Interviewer: The target is a metal ABC transporter ATPase from Pseudomonas, possibly a single domain of it: MNLHRLTELAVKGEIRELQLLSLEGGFYLARVKLDHAEMTLLGDDAKPLRIRSTTHLRDLLQRVPPFPCVLVQQCVHDEMCGVREGPIGALRVPFTLDSSV

The starting binder is a nanobody, numbered sequentially rather than by an antibody scheme: DVQLVESGGGLVQPGGSLRLSCAASGFTISTSLTGWFRQAPGKEREFIGTIYGRKDLTWYAVSEKGRFTISRDNSKNTLYLQMNSLRPEDTAVYYCARIAMDYEVGYRKYWGQGTLVTVSS

Predicted structure:
């Protein structure tokens, strides 16, 4: 889905969660979860939109009503991760799109 | 105890106007994402528009073509829908909604009971 479609879903309250997933080179992609589907946020070239930071994402979405967001971080040290059973040691860190109070 | 209570529905002639109200309790409307939906007989619930936050950011369905206006009175914790140039196709049950973020469950929609608007001569 592109930003226009993301906005249409957001204003209707149909977005369950957006996940920022790390890529090599210090970028993220956004996986958008709906009730029964997952989709990647795409740029104007129909390729996955490369996101530099949560601040970059907030700038892209500043005219969009907020929805739940998480940053998915790969654990780099076993002692820093909570003990969670699963195939990959990953942390889910919630963040907000709304920077105003 | 989130509660939304719609009122102001009724019978109106084509071309007429009507203002719906939604009294909200259990949350603060001025910092929330709230809006209006409608459901005509035999159809799915249809998005009308939403309003968000202290800057009153609003979004409307394209099909409304500027006939409907969402507003709110934060001192009364009340959401409004002003409907103008009404047509028989606008006949539906109108619902107020709150769309809430919840870090534990994702999101929730809270609905009022609805108010019937009938547009007929």
């Amino acid at each position: 889905m592109n930003l226009h479609r993301l906005t249409e879903l957001a204003v209707k309250g149909e977005i369950r969660e957006l996940q920022l997933l790390s890529l090599e080179g210090g970028f993220y992609l956004a996986r958008v979860k709906l009730d029964h589907a997952e989709m990647t946020l795409l740029g104007d070239d129909a390729k996955p939109l490369r996101i530099r930071s949560t601040t970059h994402l907030r700038d892209l979405l500043q005219r969009v009503p907020p929805f739940p967001c998480v940053l998915v971080q790969q654990c780099v040290h076993d002692e820093m991760c909570g003990v969670r059973e699963g195939p990959i040691g990953a942390l889910r860190v919630p963040f907000t799109l709304d920077s105003s109070v | 105890d989130v509660q939304l209570v719609e009122s102001g529905g009724g019978l109106v002639q084509p071309g007429g106007s009507l203002r719906l109200s939604c009294a909200a309790s259990g949350f603060t409307i001025s910092t929330s994402l709230t809006g209006w939906f409608r459901q005509a007989p035999g159809k799915e619930r249809e998005f009308i528009g939403t309003i968000y936050g202290r800057k009153d950011l609003t979004w409307y369905a394209v099909s409304e073509k500027g006939r409907f206006t969402i507003s709110r009175d934060n001192s009364k914790n009340t959401l409004y829908l002003q409907m103008n140039s009404l047509r028989p196709e606008d006949t539906a049950v109108y619902y107020c909604a709150r769309i809430a973020m919840d870090y534990e469950v994702g999101y929730r929609k809270y609905w009022g009971q609805g108010t019937l608007v009938t547009v007929s001569s």

Designer: All structures and effects on binding here are computed, and none is measured.

Interviewer: The first mutant has valine in place of Arg54, threonine in place of Ile99 and glutamine in place of Tyr103. Arg54 hydrogen-bonds to the backbone of target Val101, Ile99 rests on target Gly13, and Tyr103 grazes target Thr96. Is the modelled association less stable?

Designer: No, predicted stability is about the same, so the starting design stays. Val54 loses the hydrogen bond, Thr99 still meets Gly13, and Gln103 skims target Pro94. That bond seems to contribute little.

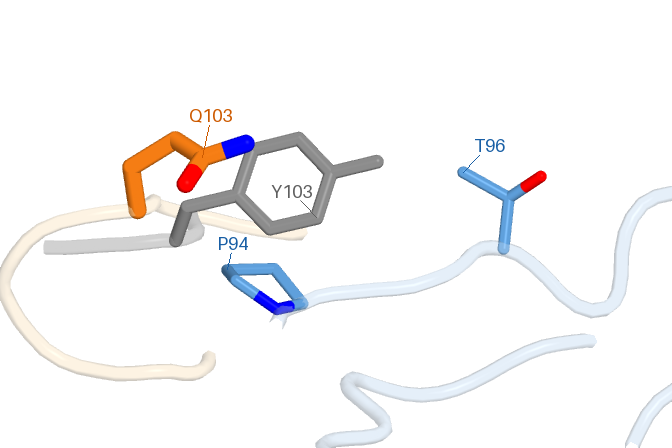
Glutamine in place of Tyr103 near target Pro94 and Thr96, with the old side chain gray, the new one orange and target residues blue. Here and below, any dashes link polar atoms that lie close in one sampled model; a bond that most other predictions lack is treated as absent in the text.

Interviewer: What's the likely effect of tryptophan in place of Tyr52, serine in place of Asp102 and proline in place of Gly106? Tyr52, in CDR2, lies against target Pro66 and hydrogen-bonds to target Asp98. In CDR3, Asp102 has no steady partner, and Gly106 brushes target Arg16 and Pro68.

Designer: A gain in binding is predicted, and all three edits carry forward. Trp52 covers target Pro65, Pro66, Ser99 and Val101, Ser102 grazes Pro68, and Pro106 makes no lasting contact. Binder Met101 loses its packing against target Phe67 and Pro68, while Tyr103 gains hydrogen bonds to target Glu17 and Arg92. A broader ring may suit the paired prolines, though no edit can take sole credit.

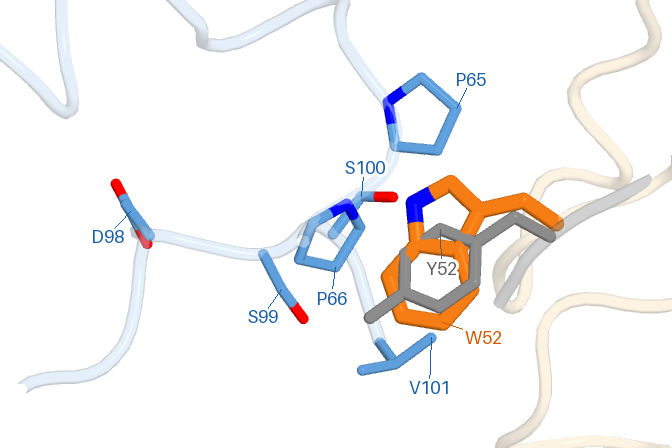
Tryptophan in place of Tyr52, with target Pro65, Pro66 and Asp98 through Val101.

Interviewer: Take glycine in place of Leu57, leucine in place of Ser102 and valine in place of Tyr103. Leu57 and Ser102 lightly touch target Arg63 and Pro68, respectively. Besides its hydrogen bonds, Tyr103 presses against target Glu17, Pro68, Cys69 and Pro94. Is this predicted to bind less well than the best design so far?

Designer: Yes, far less well, by prediction. No reliable bound arrangement emerges, so the new contacts are unknown. Valine lacks tyrosine's reach and hydroxyl, which may contribute.

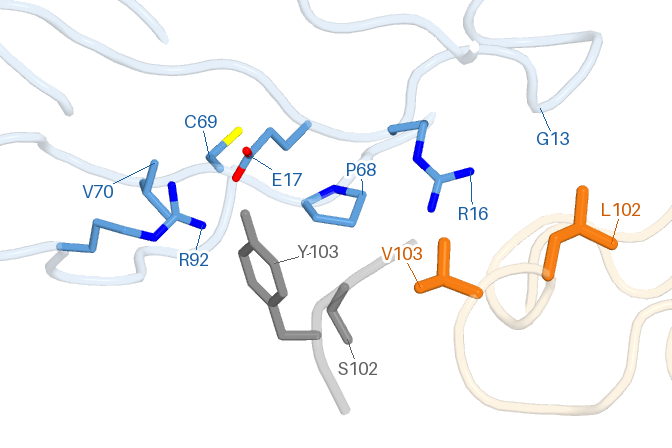
Valine in place of Tyr103 and leucine in place of Ser102, overlaid on the earlier pose near target Glu17, Pro68 and Arg92.

Interviewer: Suppose I introduce arginine in place of Trp52, valine in place of Ile99 and histidine in place of Tyr103. The old residues meet the target's proline pair, Gly13 and the Glu17 patch, respectively. What happens to binding?

Designer: Predicted binding decreases sharply, and the binder's placement is uncertain. Exchanging two large aromatics for more polar side chains plausibly costs packing.

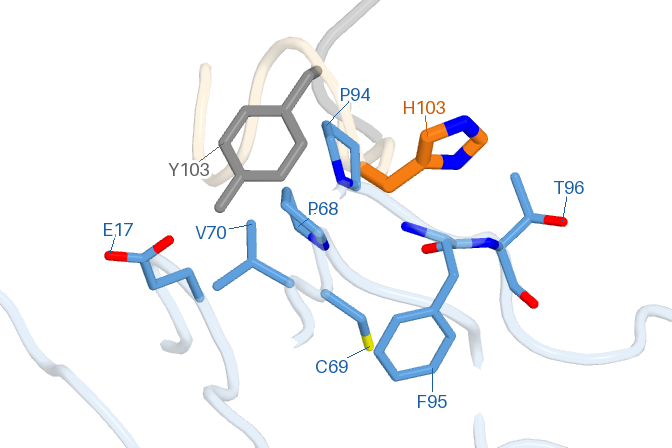
Histidine in place of Tyr103, overlaid on the earlier pose near target Glu17, Pro68 and Pro94.

Interviewer: Next are valine in place of Trp59, lysine in place of Tyr103 and tyrosine in place of Lys109. Trp59 covers target Val11 and Pro65, Tyr103 bonds to target Glu17 and Arg92, and Lys109 hydrogen-bonds to the backbone of target Lys12. Does the computed association become less stable?

Designer: Yes, it is predicted to be much less stable, with no dependable pose. Three separate contact sites change together, and any could be responsible.

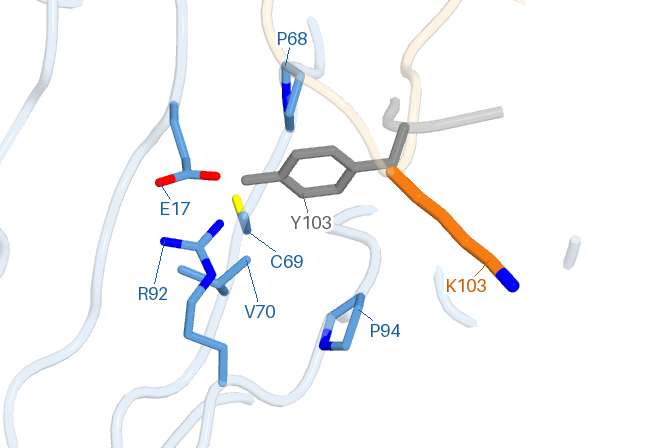
Lysine in place of Tyr103, with target Glu17, Pro68 and Arg92.

Interviewer: What's the likely effect of valine in place of Trp52, tyrosine in place of Met101 and leucine in place of Ser102? Trp52 and Met101 share target Pro66, Met101 forms a backbone hydrogen bond with target Phe67, and Ser102 grazes target Pro68.

Designer: A large loss in binding is expected. The geometry is unresolved, but valine probably covers the prolines poorly, and the larger CDR3 residues may crowd them.

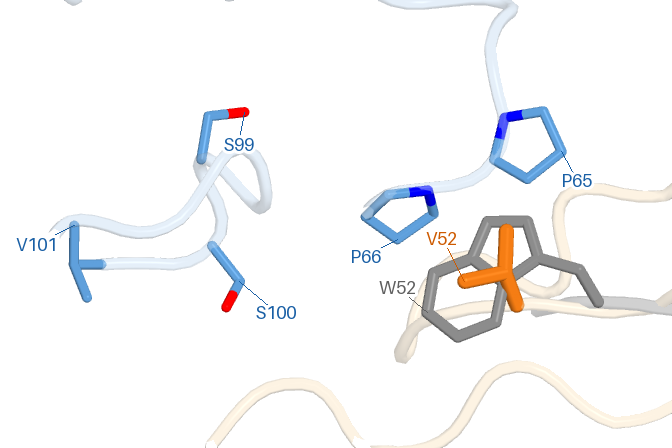
Valine in place of Trp52, with target Pro65, Pro66, Ser99 and Val101.

Interviewer: Consider isoleucine in place of Leu57, threonine in place of Val105 and leucine in place of Tyr107. Leu57 brushes target Arg63, Val105 has no regular partner, and Tyr107 leans on target Arg16 and Pro68. Would this mutant be expected to bind less well?

Designer: Yes, the prediction is far weaker binding, without a trustworthy pose. The old contacts don't readily explain so large a drop.

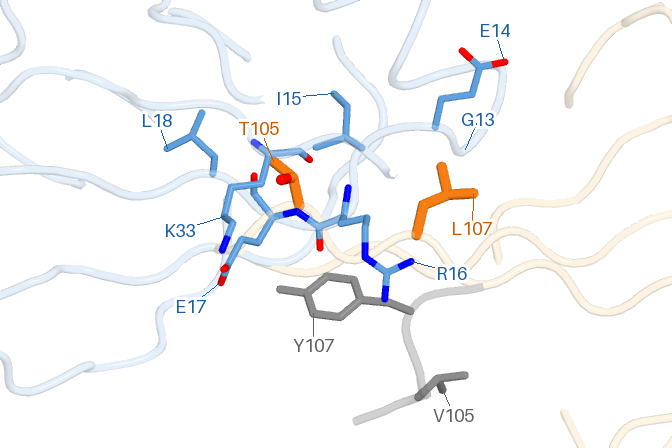
Leucine in place of Tyr107 and threonine in place of Val105, overlaid on the earlier pose near target Gly13 through Leu18.

Interviewer: Say I put methionine in place of Leu33, in CDR1, and leucine in place of Trp59, in CDR2. Both old residues contact target Pro65, and Trp59 also meets target Val11. What happens to binding?

Designer: Computed binding falls steeply, and the binder cannot be placed reliably. Both replacements are hydrophobic, which suggests that size or shape matters at one or both positions.

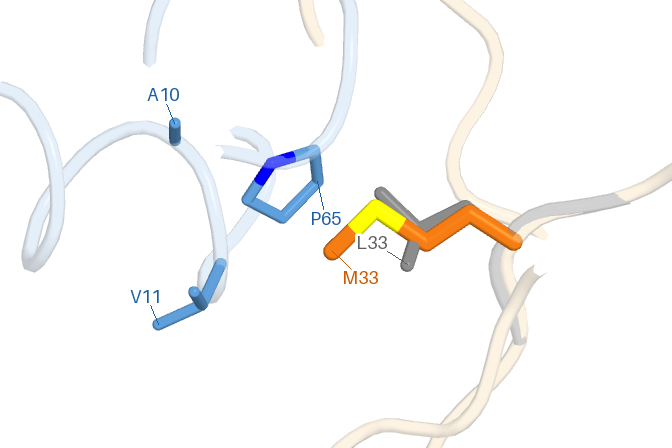
Methionine in place of Leu33, overlaid on the earlier pose near target Ala10, Val11 and Pro65.

Interviewer: Now take aspartate in place of Ala100, valine in place of Met101 and alanine in place of Tyr107. Ala100 skims target Pro66 and Pro68, Met101 meets target Pro66 and Phe67, and Tyr107 meets target Arg16 and Pro68. Is the predicted complex less stable?

Designer: Yes, much less stable as modelled, with no clear pose. One possibility is that aspartate sheds water beside the nonpolar prolines without finding a partner for its charge.

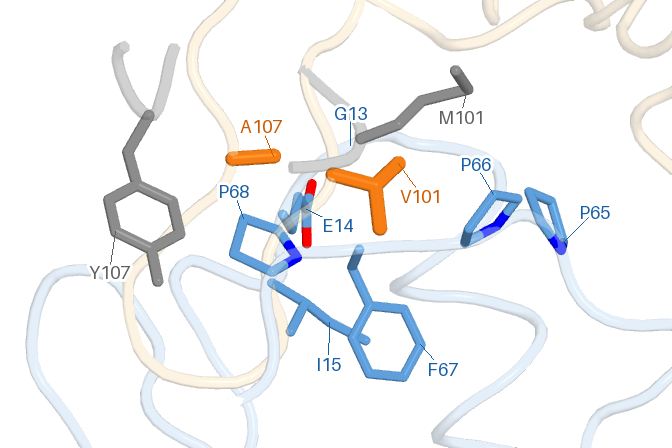
Alanine in place of Tyr107 and valine in place of Met101, overlaid on the earlier pose near target Gly13 and Pro65 through Pro68.

Interviewer: What's the likely effect of tyrosine in place of Leu57, which grazes target Arg63, and tryptophan in place of Met101, which meets target Pro66 and Phe67?

Designer: A loss in binding is predicted. Tyr57 settles against Arg63, Trp101 spans target Pro65 through Pro68, and Tyr107 gains a hydrogen bond to the backbone of target Ile15. However, binder Trp59 leaves Pro65, and Tyr103 loses both its hydrogen bonds. The added bulk may make local contacts at the expense of the overall fit.

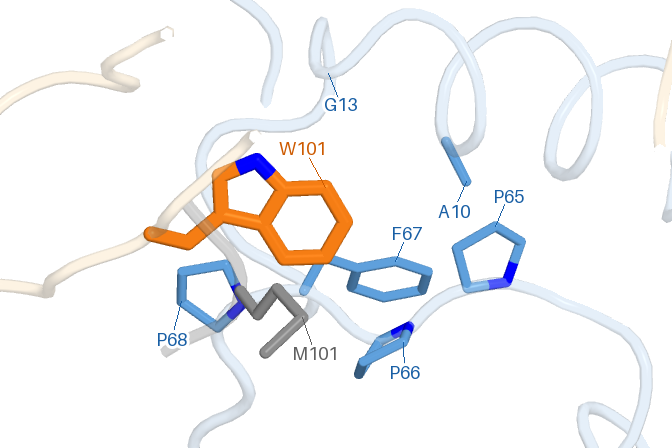
Tryptophan in place of Met101, with target Ala10, Gly13 and Pro65 through Pro68.

Interviewer: Would a mutant with asparagine in place of Ser102, phenylalanine in place of Tyr103 and aspartate in place of Tyr107 be predicted to bind less well? All three old residues border target Pro68, with Tyr103 also bonding to target Glu17 and Arg92, and Tyr107 touching target Arg16.

Designer: Yes, it is expected to bind far less well, and its contacts can't be assigned. Phenylalanine lacks the hydrogen-bonding hydroxyl and aspartate adds a charge, but neither effect is isolated.

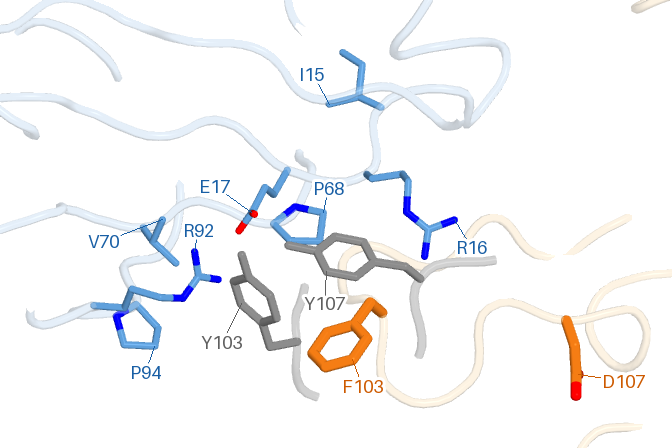
Phenylalanine in place of Tyr103 and aspartate in place of Tyr107, overlaid on the earlier pose near target Arg16, Glu17 and Arg92.

Interviewer: Suppose I introduce valine in place of Leu33, glutamine in place of Tyr103 and aspartate in place of Lys109. The old residues' target partners include Pro65, Glu17 and the Lys12 backbone, respectively. What happens to binding?

Designer: Predicted binding drops greatly, leaving no convincing pose. Aspartate's side chain cannot donate a hydrogen bond as lysine's can. Gln103, tolerated in the first mutant, may also cost more now that the tyrosine is well engaged.

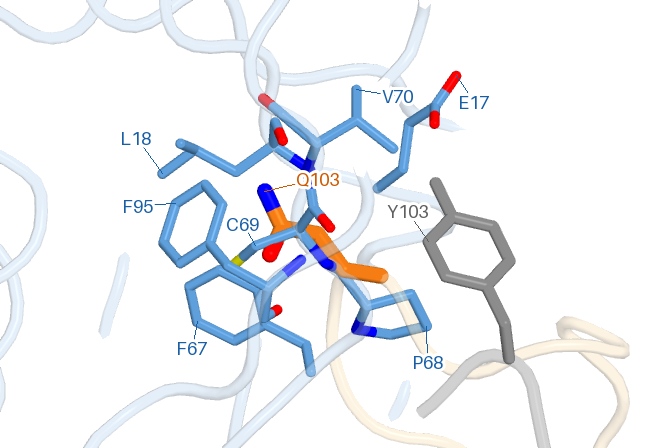
Glutamine in place of Tyr103, overlaid on the earlier pose near target Glu17, Pro68 and Cys69.

Interviewer: Next come tryptophan in place of Ile99, isoleucine in place of Ser102 and glutamine in place of Lys109. Ile99 and Lys109 sit against target Gly13, Lys109 bonds to target Lys12, and Ser102 brushes target Pro68. Is the association expected to be less stable?

Designer: Yes, predicted stability is far lower, and the arrangement is uncertain. Packing against glycine means approaching the target's backbone closely, so tryptophan may lack room.

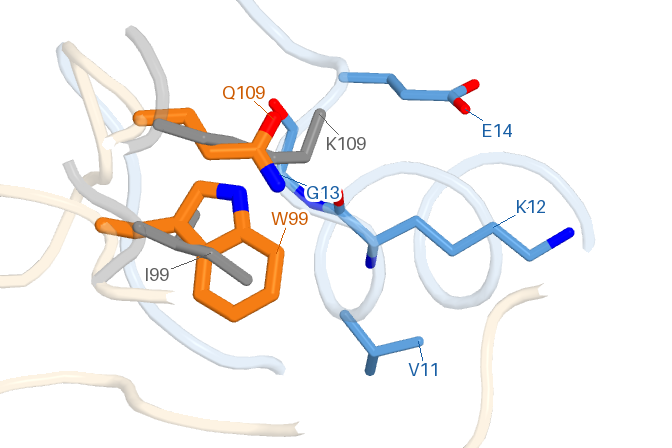
Glutamine in place of Lys109 and tryptophan in place of Ile99, overlaid on the earlier pose near target Val11 through Glu14.

Interviewer: What's the likely effect of isoleucine in place of Trp52 and valine in place of Met101? Both old residues lie along the target's Pro65 to Phe67 stretch.

Designer: Likely a loss in binding, according to the prediction. No pose is secure enough to read, but isoleucine may be a poor substitute for a flat ring against prolines.

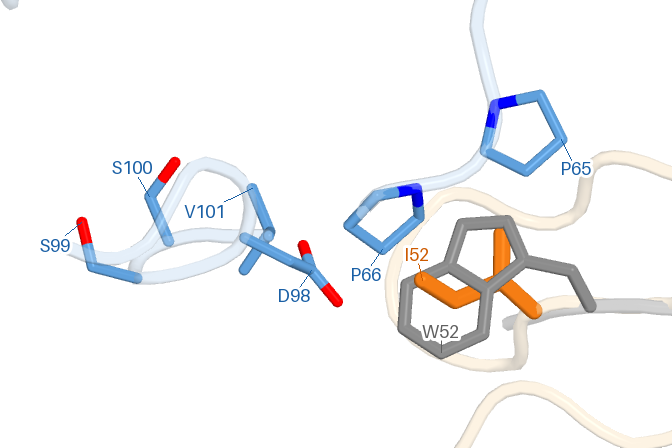
Isoleucine in place of Trp52, with target Pro65, Pro66 and Asp98 through Val101.

Interviewer: Consider tyrosine in place of Leu33, phenylalanine in place of Trp52 and leucine in place of Ser102. Leu33 and Trp52 share target Pro65, while Ser102 skims target Pro68. Is this expected to bind less well than the best design so far?

Designer: Yes, far less well as computed, with no settled placement. Keeping position 52 aromatic is not enough here. Every mutant with Leu102 fares badly, though always alongside other edits.

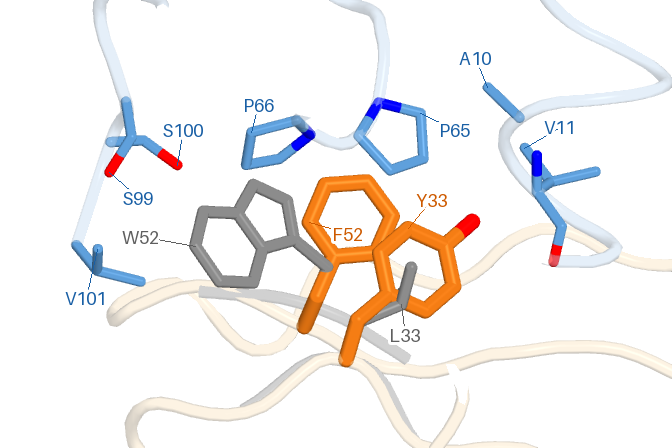
Phenylalanine in place of Trp52 and tyrosine in place of Leu33, overlaid on the earlier pose near target Val11, Pro65 and Pro66.

Interviewer: Say I put valine in place of Met101 and alanine in place of Tyr107. Met101 meets target Pro66 and Phe67, and Tyr107 rests on target Arg16 and Pro68. What happens to binding?

Designer: Predicted binding increases greatly, and both edits carry forward. The pose shifts, with binder Val101 against target Pro65 and Pro66, and Ala107 against target Gly13. Leu57 now rests on target Arg63, and Trp59 trades Pro65 for target His4 and Thr7. Binder Ile99 leaves Gly13, and Tyr103 loses its bond to target Glu17.

The smaller side chains may together let the nanobody seat better against the target's helix. This mutant differs from the earlier one carrying Asp100 only by keeping Ala100, which ties that large predicted loss to the aspartate.

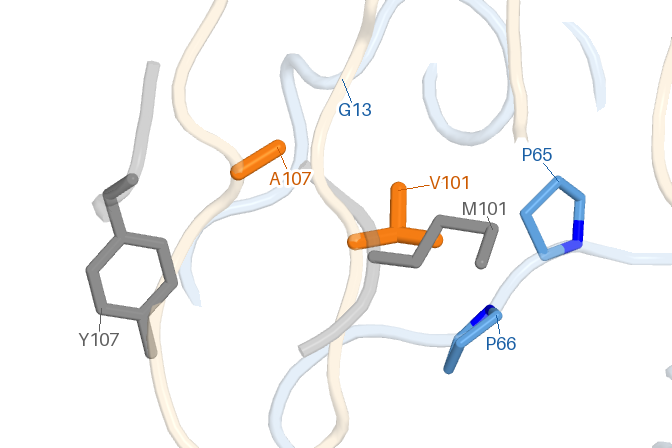
Alanine in place of Tyr107 and valine in place of Met101 near target Gly13, Pro65 and Pro66, with the old binder overlaid on the new pose.

Interviewer: On that design, take glutamine in place of Leu33, glycine in place of Leu57 and tyrosine in place of Glu104. Leu33 contacts target Val11 and Pro65, Leu57 meets target Arg63, and Glu104 grazes target Pro68. Does the modelled association become less stable?

Designer: Yes, much less stable by prediction, and no reliable pose appears. Glutamine brings a polar amide to a nonpolar patch and glycine removes a packing side chain, so either could contribute.

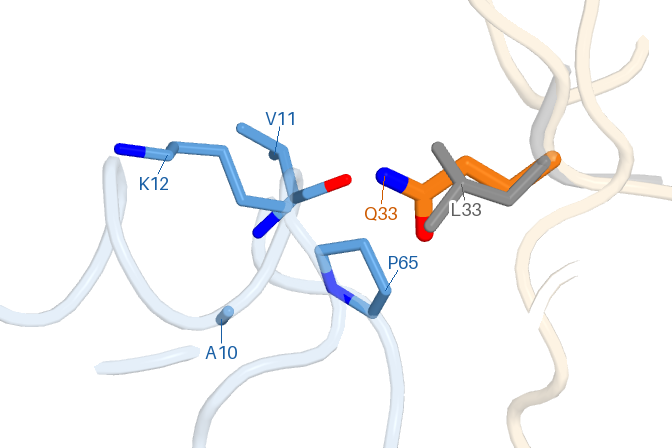
Glutamine in place of Leu33, overlaid on the earlier pose near target Val11 and Pro65.

Interviewer: Which design is best overall?

Designer: The one carrying Trp52, Val101, Ser102, Pro106 and Ala107. It has a confidently modelled interface and is predicted to bind far better than the start: DVQLVESGGGLVQPGGSLRLSCAASGFTISTSLTGWFRQAPGKEREFIGTIWGRKDLTWYAVSEKGRFTISRDNSKNTLYLQMNSLRPEDTAVYYCARIAVSYEVPARKYWGQGTLVTVSS

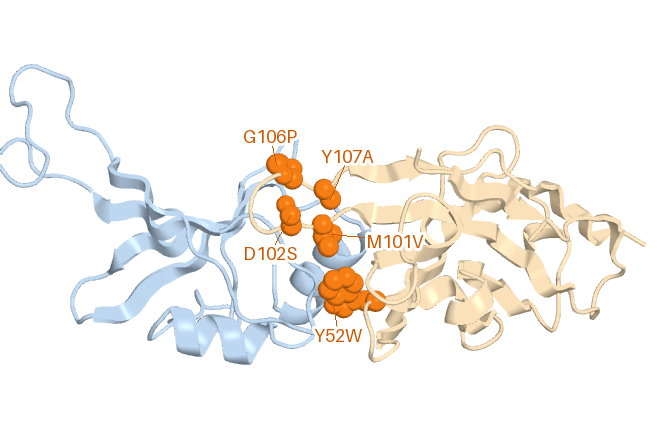
The whole final complex, with the target pale blue, the binder pale orange and side chains that differ from the start as orange spheres.

Interviewer: What does this target want from a binder?

Designer: The predictions favor nonpolar cover for target Pro65 and Pro66, supplied by a broad tryptophan at binder position 52, leucine at 33 and a compact valine at 101. Tyr103 adds a ring against target Pro66, Thr96 and Leu97. On the target's helix, binder Trp59 spans His4, Thr7, Glu8 and Val11, while binder Phe47 and Ile99 meet Lys12. Binder Leu57, Pro106 and the small Ala107 fit against target Arg63, Arg16 and Gly13, respectively. Hydrogen bonds run to the target's backbone, from Lys109 to Lys12 and from the backbone of Ser102 to Phe67.

The predictions argue most directly against aspartate at 100. More tentatively, since those edits come in groups, they disfavor replacing either interface tryptophan, Leu33, Tyr103 or Lys109, and adding bulk at 99, 101 or 102. They favor keeping large rings at 52, 59 and 103, paired with small nonpolar side chains at 101 and 107.